# Minibinder interface on the Bordetella N-acetyltransferase YedL

The binder covers a mixed face of YedL made of strand residues and the loops beside them. Greasy and aromatic side chains form much of this surface, with an acidic residue and several arginines among them, and one loop is rich in glycine and proline. The target is YedL from Bordetella, and the sequence used may be one domain of it. The binder is a 78-residue minibinder.

Target sequence: MELETAYWDGELVIAVQPREARMSHWIHAPRAWRSLDGQMLFDLTDSDWDLYGVSGDDEDCLVLALRRYPGAGPLVRLTIARGSLDMHLEGRSLPADDLLQQLQAWTDA

Starting binder sequence: GTYRARLYKLKIPYEYWRIAVEDENGRGVASDGRVSVDGEPRNAIYVYESEEYYILPPASDDNKEMLELAEEVAEKLN

Predicted structure:
Amino acid sequence: MELETAYWDGELVIAVQPREARMSHWIHAPRAWRSLDGQMLFDLTDSDWDLYGVSGDDEDCLVLALRRYPGAGPLVRLTIARGSLDMHLEGRSLPADDLLQQLQAWTDA
Amino acid sequence: GTYRARLYKLKIPYEYWRIAVEDENGRGVASDGRVSVDGEPRNAIYVYESEEYYILPPASDDNKEMLELAEEVAEKLN
């Protein structure tokens, strides 16, 4: 069952797909889209990327805190700008359809 | 180093939480988890490198008790 929250009067929707992982942890892998036309910004629902938090939801930028399950790696910050929905991963500009590949490169340690 | 425990809360739309013990660079070294003890689930703090579990009493759903345990784990690691 997918859980959704809308931001900025519905301009952006972020949804998590809860998934049970080993040791009975629940991973909340996110996906996000523009509500107006349904254009997908990213889709991590089939990955081990866990959404730890969303901040700045009353500002012009959202910060999504992501960490790869089981959590031994760094917290990685994805920012999404209001209006343009431009994304940056740890400050680097990110094309909409590359997030999973960039996250895997980031945490390959 | 300087390990610290942190509580993360996510409301989407229901509240979900995670607890991590992190080093000074924000890398996770331990986290909340559940383990089976005699067929019953128990909340625990799991330390990745040592594979140790610090287990809470039965029926605790209180993230405050979990955070306090995580703080004790962080202190032990320091």
């Amino acid at each position: 069952m997918e859980l959704e929250t809308a931001y900025w009067d519905g301009e952006l929707v972020i949804a998590v797909q809860p998934r049970e992982a080993r040791m009975s942890h629940w991973i909340h892998a996110p996906r996000a889209w523009r509500s107006l036309d349904g254009q997908m910004l990213f889709d991590l629902t089939d990955s081990d990327w866990d959404l730890y938090g969303v901040s700045g939801d009353d500002e012009d930028c959202l910060v999504l805190a992501l960490r790869r399950y089981p959590g031994a790696g760094p917290l990685v910050r994805l920012t999404i700008a209001r209006g343009s929905l431009d994304m940056h991963l740890e400050g680097r500009s990110l094309p909409a359809d590359d997030l999973l590949q960039q996250l895997q490169a980031w945490t390959d340690a | 180093g300087t390990y610290r425990a942190r509580l993360y809360k996510l409301k989407i739309p229901y509240e979900y939480w995670r607890i991590a013990v992190e080093d000074e660079n924000g890398r996770g070294v331990a986290s909340d988890g559940r383990v089976s003890v005699d067929g019953e689930p128990r909340n625990a703090i799991y330390v990745y490198e040592s594979e140790e579990y610090y287990i809470l009493p039965p029926a605790s759903d209180d993230n405050k008790e979990m955070l306090e345990l995580a703080e004790e784990v962080a202190e032990k690691l320091n």

Every structure and every verdict on binding here is computed; none comes from an experiment.

In the starting model, binder Tyr8 packs on target Tyr52 and Leu75, and binder Ile12 sits against target Thr5, Ile14 and Val16. Two salt bridges cross the interface: binder Arg18 with target Asp50, and binder Glu22 with target Arg67. Binder Tyr48 lies over target Pro70, Gly71 and Ala72, and its side chain hydrogen-bonds to the backbone of Pro70. Binder Tyr46 and Tyr53 both pack on target Met23. This starting binder is the first parent.

1. Design 1 carries Tyr8Leu and Ser31Trp, and is expected to be a much weaker binder than the parent. In the parent, Tyr8 packs on target Tyr52 and Leu75, while Ser31 only grazes His25 and Pro70. The model of the new complex is too uncertain to show replacement contacts. Losing the aromatic ring at position 8 is a plausible cause, though the bulky Trp31 arrives with it. The parent stays.

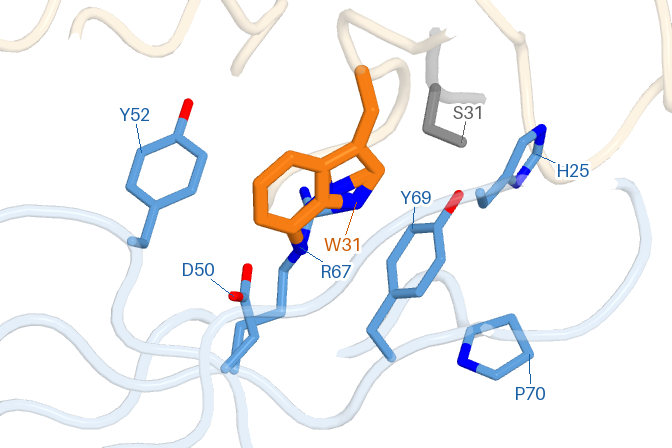
Ser31Trp in close-up, with the old side chain gray, the new one orange and target residues, including His25 and Pro70, blue. Throughout, dashed lines are the polar contacts of just the one model drawn; the text goes by what most predictions agree on, which may be fewer bonds.

2. Design 2 combines Lys9Leu and Asp32Gln; together they are expected to reduce affinity sharply. Lys9 has only slight contact with target Tyr52 and Gly53. Asp32 hydrogen-bonds to His25 through its backbone, which a new side chain does not remove directly. The contacts therefore leave the size of the drop unexplained, and the modelled complex is unsettled. The parent is unchanged.

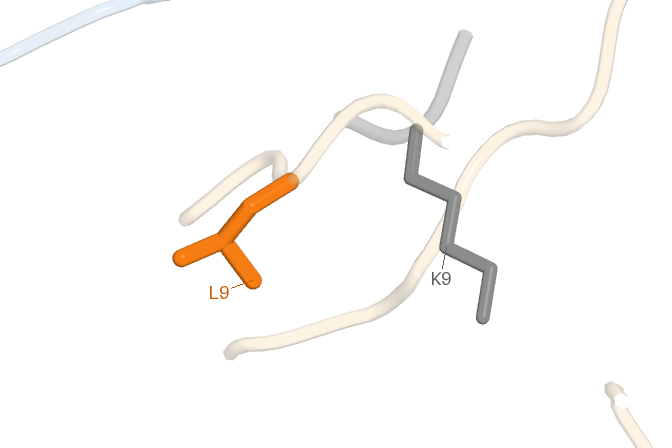
Lys9Leu in close-up, with no target residue close enough to be drawn.

3. Design 3 has three mutations, Asp32Phe, Arg34Tyr and Tyr48Asn, and is expected to be a weaker binder. In the parent, Arg34 shares a backbone-to-backbone hydrogen bond with target Met23 and packs on Ser24, while Tyr48 covers Pro70, Gly71 and Ala72. No reliable new contacts can be read. Asparagine is polar but has no ring to cover that loop, which may contribute; the three changes cannot be separated. The parent carries on.

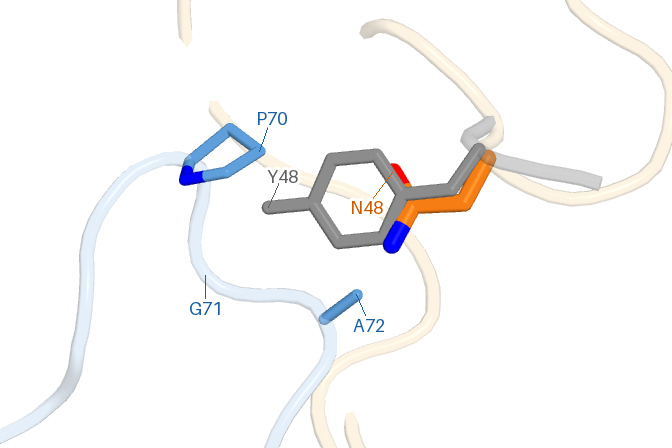
Tyr48Asn, laid onto the earlier design's pose, near target Pro70, Gly71 and Ala72.

4. Design 4 pairs Ile12Arg with Glu22Lys and is expected to bind far more weakly than the parent. Ile12 packs on target Thr5, Ile14 and Val16, and Glu22 forms a salt bridge with target Arg67. Both mutations bring in positive charge, one beside greasy residues and the other facing an arginine. That mismatch is the likely reason, although the predicted pose is not trustworthy enough to show where the new side chains go. The parent remains.

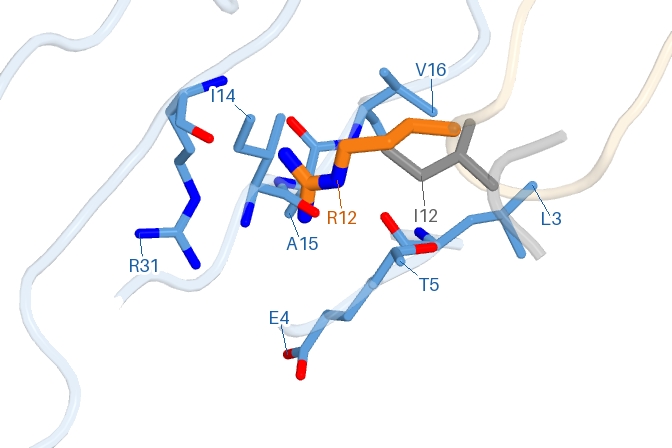
Ile12Arg, laid onto the earlier design's pose, near target Thr5, Ile14 and Val16.

5. Design 5 introduces Arg18Lys and Glu51Asp, and is expected to be a stronger binder than the parent. Lys18 keeps the salt bridge with target Asp50 and the packing on Tyr52. Its side chain also hydrogen-bonds to His28 and to the backbone of Trp26, and it packs on His28. Residue 51 has no steady target contact before or after. Elsewhere, Leu10 gains packing on His28 while Pro13 loses Leu3. A plausible reading is that lysine preserves the needed charge while finding extra polar partners. Design 5 becomes the parent.

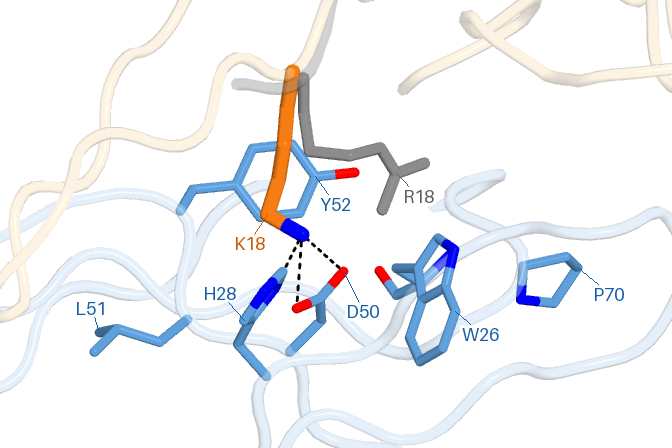
Arg18Lys beside target Trp26, His28, Asp50 and Tyr52.

6. Design 6 changes two positions to methionine, Tyr8Met and Ile12Met, and a large loss of affinity is expected. The parent's Tyr8 packs on target Tyr52 and Leu75; its Ile12 packs on Thr5, Ile14 and Val16. Methionine is also nonpolar, so greasiness alone does not seem to be enough. The missing aromatic ring at position 8 may matter, but the pair is untested apart and the new pose is unclear. Design 5 stays the parent.

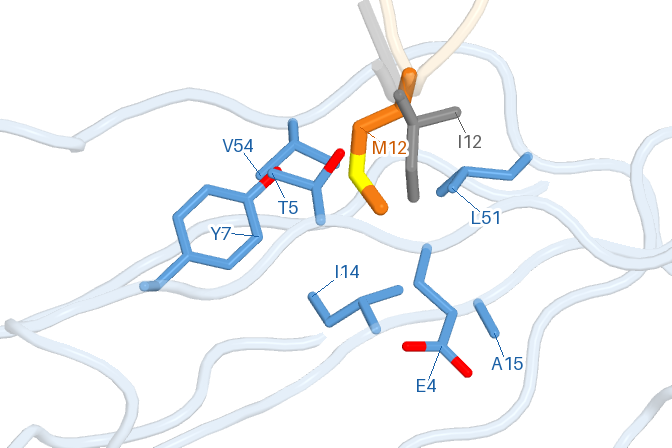
Ile12Met, laid onto the earlier design's pose, near target Thr5, Ile14 and Leu51.

7. Design 7, with Tyr14Arg and Glu22His, is expected to be a much weaker binder. Tyr14 has no steady target contact in this parent, whereas Glu22 holds a salt bridge with target Arg67. Histidine lacks glutamate's negative charge, so the loss of that pairing is a reasonable inference. The effect of Arg14 cannot be judged separately, and the model gives no dependable picture of either new side chain. The parent is kept.

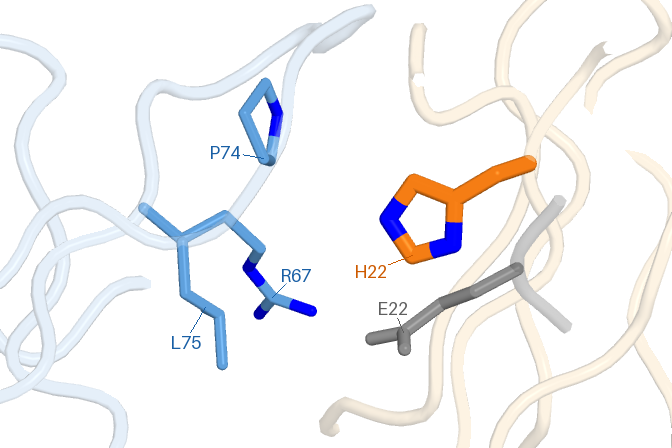
Glu22His near target Arg67, Pro74 and Leu75.

8. Design 8 contains Tyr8Glu and Lys11Leu; the pair is expected to reduce affinity by a wide margin. Tyr8 supplies aromatic packing on target Tyr52 and Leu75, and Lys11 makes only marginal contact with Thr5 and Tyr7. Putting an acid in place of the ring probably suits this greasy spot poorly. With the complex poorly defined, no new contacts can be assigned. The parent does not change.

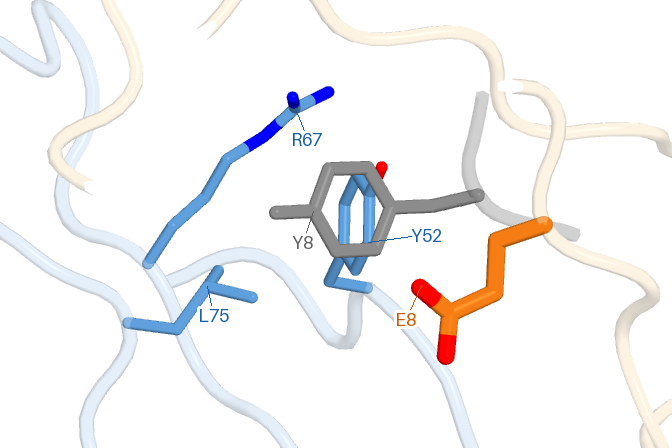
Tyr8Glu near target Tyr52, Arg67 and Leu75.

9. Design 9 brings together Ile12Phe, Arg27Glu and Gly28Asn, and is expected to bind much more weakly. In the parent, Ile12 packs on target Thr5, Ile14 and Val16, Arg27 packs on Gly73 and Pro74, and Gly28 has a backbone-to-backbone hydrogen bond with Gly73. Phenylalanine and asparagine are both larger than the residues they replace, so crowding is possible. No single mutation can be blamed, and the model does not settle on a pose. The parent holds.

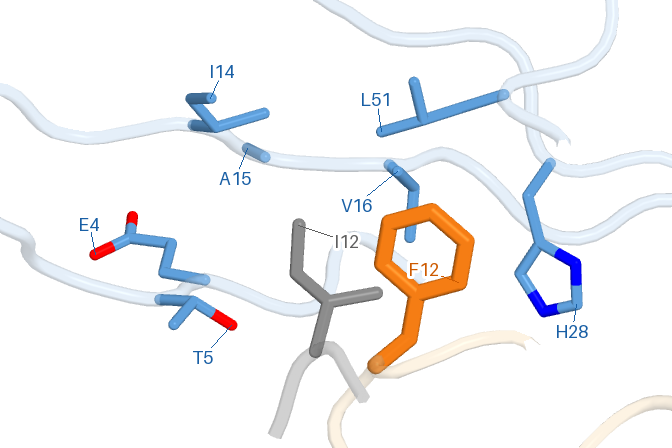
Ile12Phe near target Thr5, Ile14, Val16 and Leu51.

10. Design 10 joins Tyr8Leu to Lys18Met and is expected to be a far weaker binder than the parent. Lys18 is a busy residue, with a salt bridge to target Asp50, side-chain hydrogen bonds to His28 and the backbone of Trp26, and packing on His28 and Tyr52. Methionine has no charge to offer Asp50, a likely cost on top of the lost ring at position 8. The resulting arrangement remains uncertain. The parent is retained.

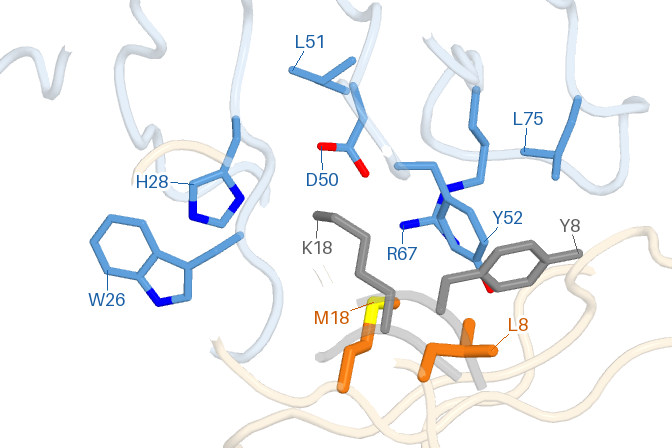
Tyr8Leu and Lys18Met near target Asp50, Tyr52 and Leu75.

11. Design 11 has Lys18Glu and Tyr53Ala, which together are expected to reduce affinity strongly. Lys18 pairs with target Asp50 in the parent, while Tyr53 packs on Met23. Glutamate would set a negative charge near the acidic Asp50, so repulsion is a plausible explanation. Alanine also gives up most of the side chain at 53, and the two effects are not isolated. The predicted complex offers no firm new contacts. The parent continues.

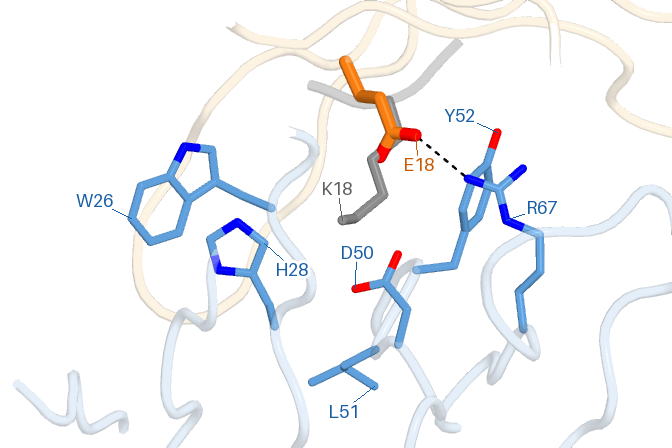
Lys18Glu near target His28, Asp50 and Tyr52.

12. Design 12 combines Lys11Asn and Ala44Ile, and is expected to be a stronger binder than the parent. Ala44 has no steady target contact, but Ile44 packs on target Met23. Asn11, like Lys11, only brushes Thr5 and Tyr7. Away from the mutations, Pro13 packs on Leu3, Glu22 packs on Arg67, and the Lys18 side chain hydrogen-bonds to the backbone of Leu51. The larger nonpolar side chain at 44 may help through Met23, though the pair arrives together. Design 12 becomes the parent.

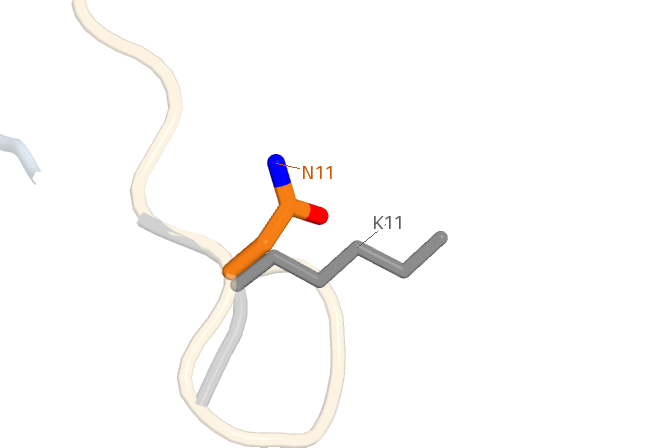
Lys11Asn in close-up, with no target residue close enough to be drawn.

13. Design 13 carries Gly26Glu and Glu68Ala, and is expected to be a weaker binder than the parent. Glu26 keeps a backbone hydrogen bond to target Arg67 and adds a salt bridge with Arg77, packing on Leu75 and a backbone-to-backbone hydrogen bond with Leu75. Residue 68 touches nothing on the target in either design. Ile12 loses packing on Ile14, and Glu22 loses packing on Arg67. These modest losses do not clearly explain the drop, given the gains at 26. Design 12 stays the parent.

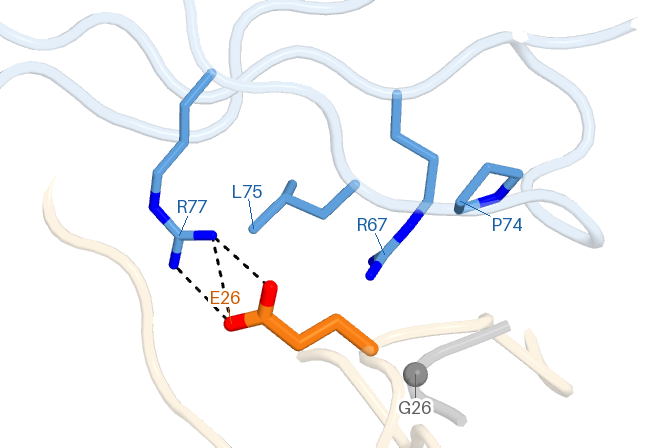
Gly26Glu near target Arg67, Leu75 and Arg77.

14. Design 14 unites Gly26Glu, Asp32Leu and Ser36Glu; the set is expected to enhance affinity by a large margin. Glu26 again forms the salt bridge with target Arg77 and the contacts with Leu75. Leu32 keeps the backbone hydrogen bond to His25, and residue 36 has no steady contact. Tyr16 gains a side-chain hydrogen bond to the backbone of Trp26, and Val35 packs on Met23, while Lys18 loses its contacts with His28. Opposite charges at 26 and Arg77 plausibly help, but design 13 has the same contacts there, so they cannot explain the gain alone. Design 14 becomes the parent.

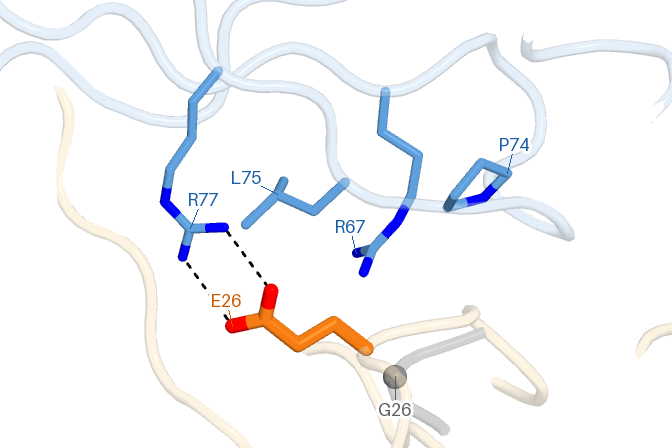
Gly26Glu near target Arg67, Pro74, Leu75 and Arg77.

15. Design 15 pairs Pro13Tyr with Leu32His and is expected to be a much weaker binder. Pro13 packs on target Leu3; Tyr13 gives that up and instead hydrogen-bonds through its side chain to the backbone of Glu4. At position 32, the backbone hydrogen bond to His25 disappears, leaving slight contact. Tyr16 also loses packing on Trp26. Trading nonpolar contact at Leu3 for a polar one may be part of the cost, though the mutations are not separated. Design 14 remains the parent.

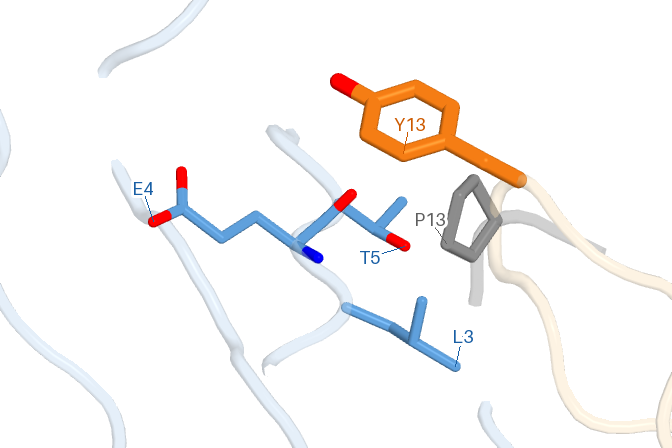
Pro13Tyr near target Leu3, Glu4 and Thr5.

16. Design 16 makes two changes, Ala20Gly and Gly33Tyr, and is expected to lose a great deal of affinity. Ala20 has only a light touch on target Arg67, and Gly33 lies at the edge of contact with Met23 and His25. Tyrosine is far larger than glycine, so crowding at 33 is the simplest inference. The model cannot place the altered binder with confidence, and Gly20 may also play a part. The parent stands.

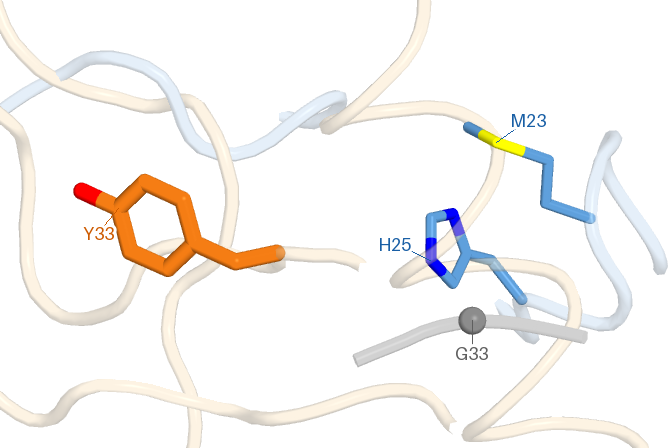
Gly33Tyr, laid onto the earlier design's pose, near target Met23 and His25.

17. Design 17, with Tyr14Glu and Glu68Ala, is expected to be a far weaker binder than the parent. Tyr14 packs on target Leu3 in the parent, while Glu14 has no steady contact. Pro13 also leaves Leu3, and Ile12 shifts from Val16 towards Leu3. A charged side chain is probably a poor substitute for an aromatic one beside a leucine. Residue 68 makes no target contact, yet its contribution cannot be excluded. The parent is unchanged.

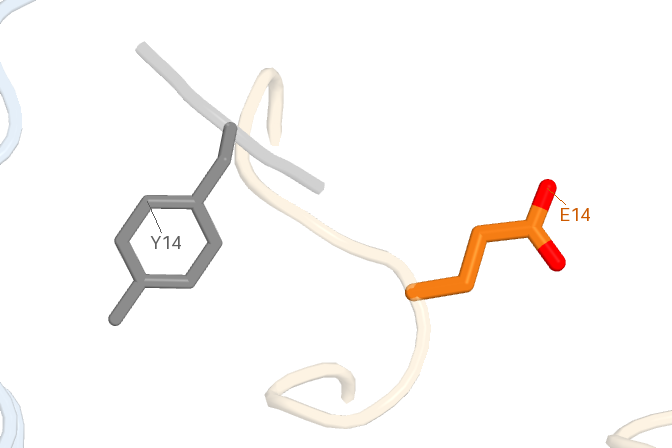
Tyr14Glu, with the old binder laid onto the new pose and no target residue close enough to be drawn.

18. Design 18 contains Leu32Met and Tyr48Phe, and is expected to be a weaker binder. Phe48 still packs on target Pro70, Gly71 and Ala72 but loses the side-chain hydrogen bond to the backbone of Pro70. Met32 barely reaches His25, without the parent's backbone hydrogen bond, and Tyr16 loses its hydrogen bond to the backbone of Trp26. Lys18 gains polar contacts with His28 and Leu51. The missing hydroxyl at 48 is a likely contributor, not a proven one. The parent stays in place.

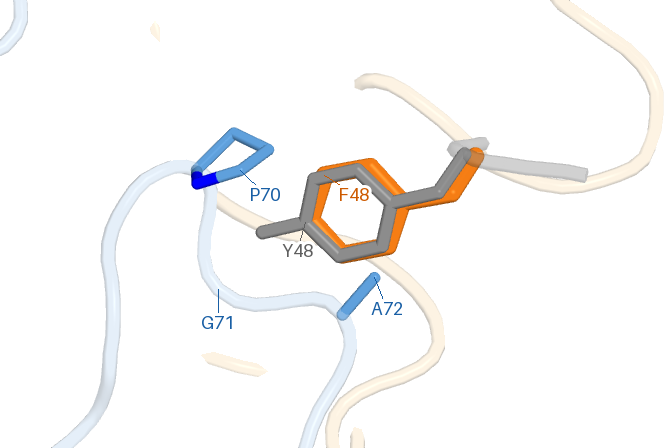
Tyr48Phe near target Pro70, Gly71 and Ala72.

19. Design 19 brings in Leu10Ile, Glu26Lys and Gly28Ser, and is expected to bind far more weakly than the parent. Lys26 keeps the backbone hydrogen bond to target Arg67 but loses the salt bridge with Arg77 and both contacts with Leu75. Ser28 packs on Arg67 and loses the backbone pairing with Gly73. Ile10 exchanges His28 and Gly53 for Tyr52, keeping Leu51. Positive charge at 26 is a poor match for nearby arginines, which may explain part of the fall. The parent is kept.

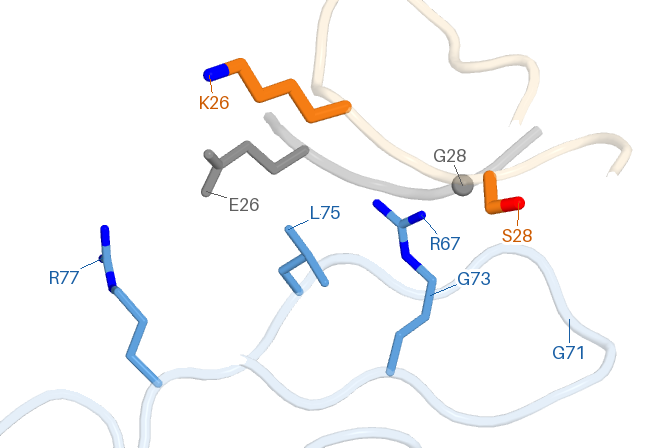
Glu26Lys and Gly28Ser near target Arg67, Gly73, Leu75 and Arg77.

The overall best is design 14, which is expected to be a far stronger binder than the starting one. It carries Lys18, Asp51, Asn11, Ile44, Glu26, Leu32 and Glu36.

Final binder sequence: GTYRARLYKLNIPYEYWKIAVEDENERGVASLGRVEVDGEPRNIIYVYESDEYYILPPASDDNKEMLELAEEVAEKLN

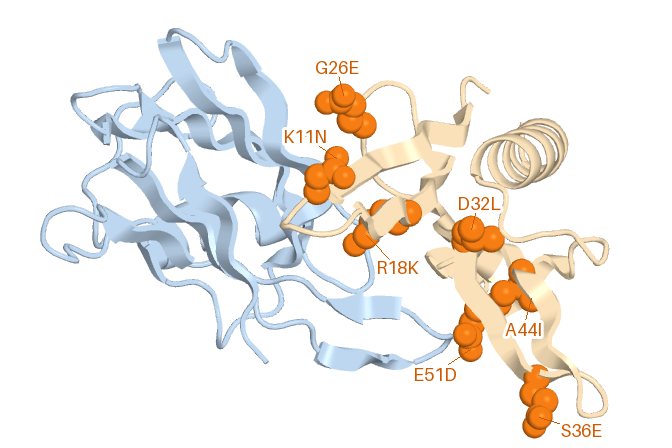
The whole final complex, with the target pale blue, the binder pale orange and the side chains that differ from the start shown as orange spheres.

What this target wants from a binder, as the predictions have it, is a greasy and aromatic core flanked by well-matched charges. At position 8 they favor tyrosine over target Tyr52 and Leu75: leucine, methionine and glutamate all appear in much weaker designs. At position 12 they favor isoleucine against Thr5, Ile14 and Val16, with arginine, methionine and phenylalanine all faring badly. Tyr14 beside Leu3 looks worth keeping aromatic rather than charged. Each of these mutations has a partner, so the pattern is suggestive rather than proof for any one residue.

Charge needs to match the local surface. Position 18 favors a positive side chain facing Asp50, with lysine in the stronger designs and methionine or glutamate in much weaker ones. Position 22 favors glutamate facing Arg67; lysine and histidine both accompany large losses. Glutamate at 26 can pair with Arg77, but it appears in both a weaker and a much stronger design, so its value seems to depend on the rest of the binder. Lysine there looks risky.

Around the target's glycine- and proline-rich loop, Tyr48 offers both a ring and a hydroxyl, and the designs lacking either are predicted to be weaker. Gly28 is best left small, with some doubt, since both of its replacements come in triple mutants. Near Met23, a nonpolar residue at 44 is promising, while a bulky one at 33 is best avoided. Leu32 belongs to the best design, but its own share of the gain remains unknown.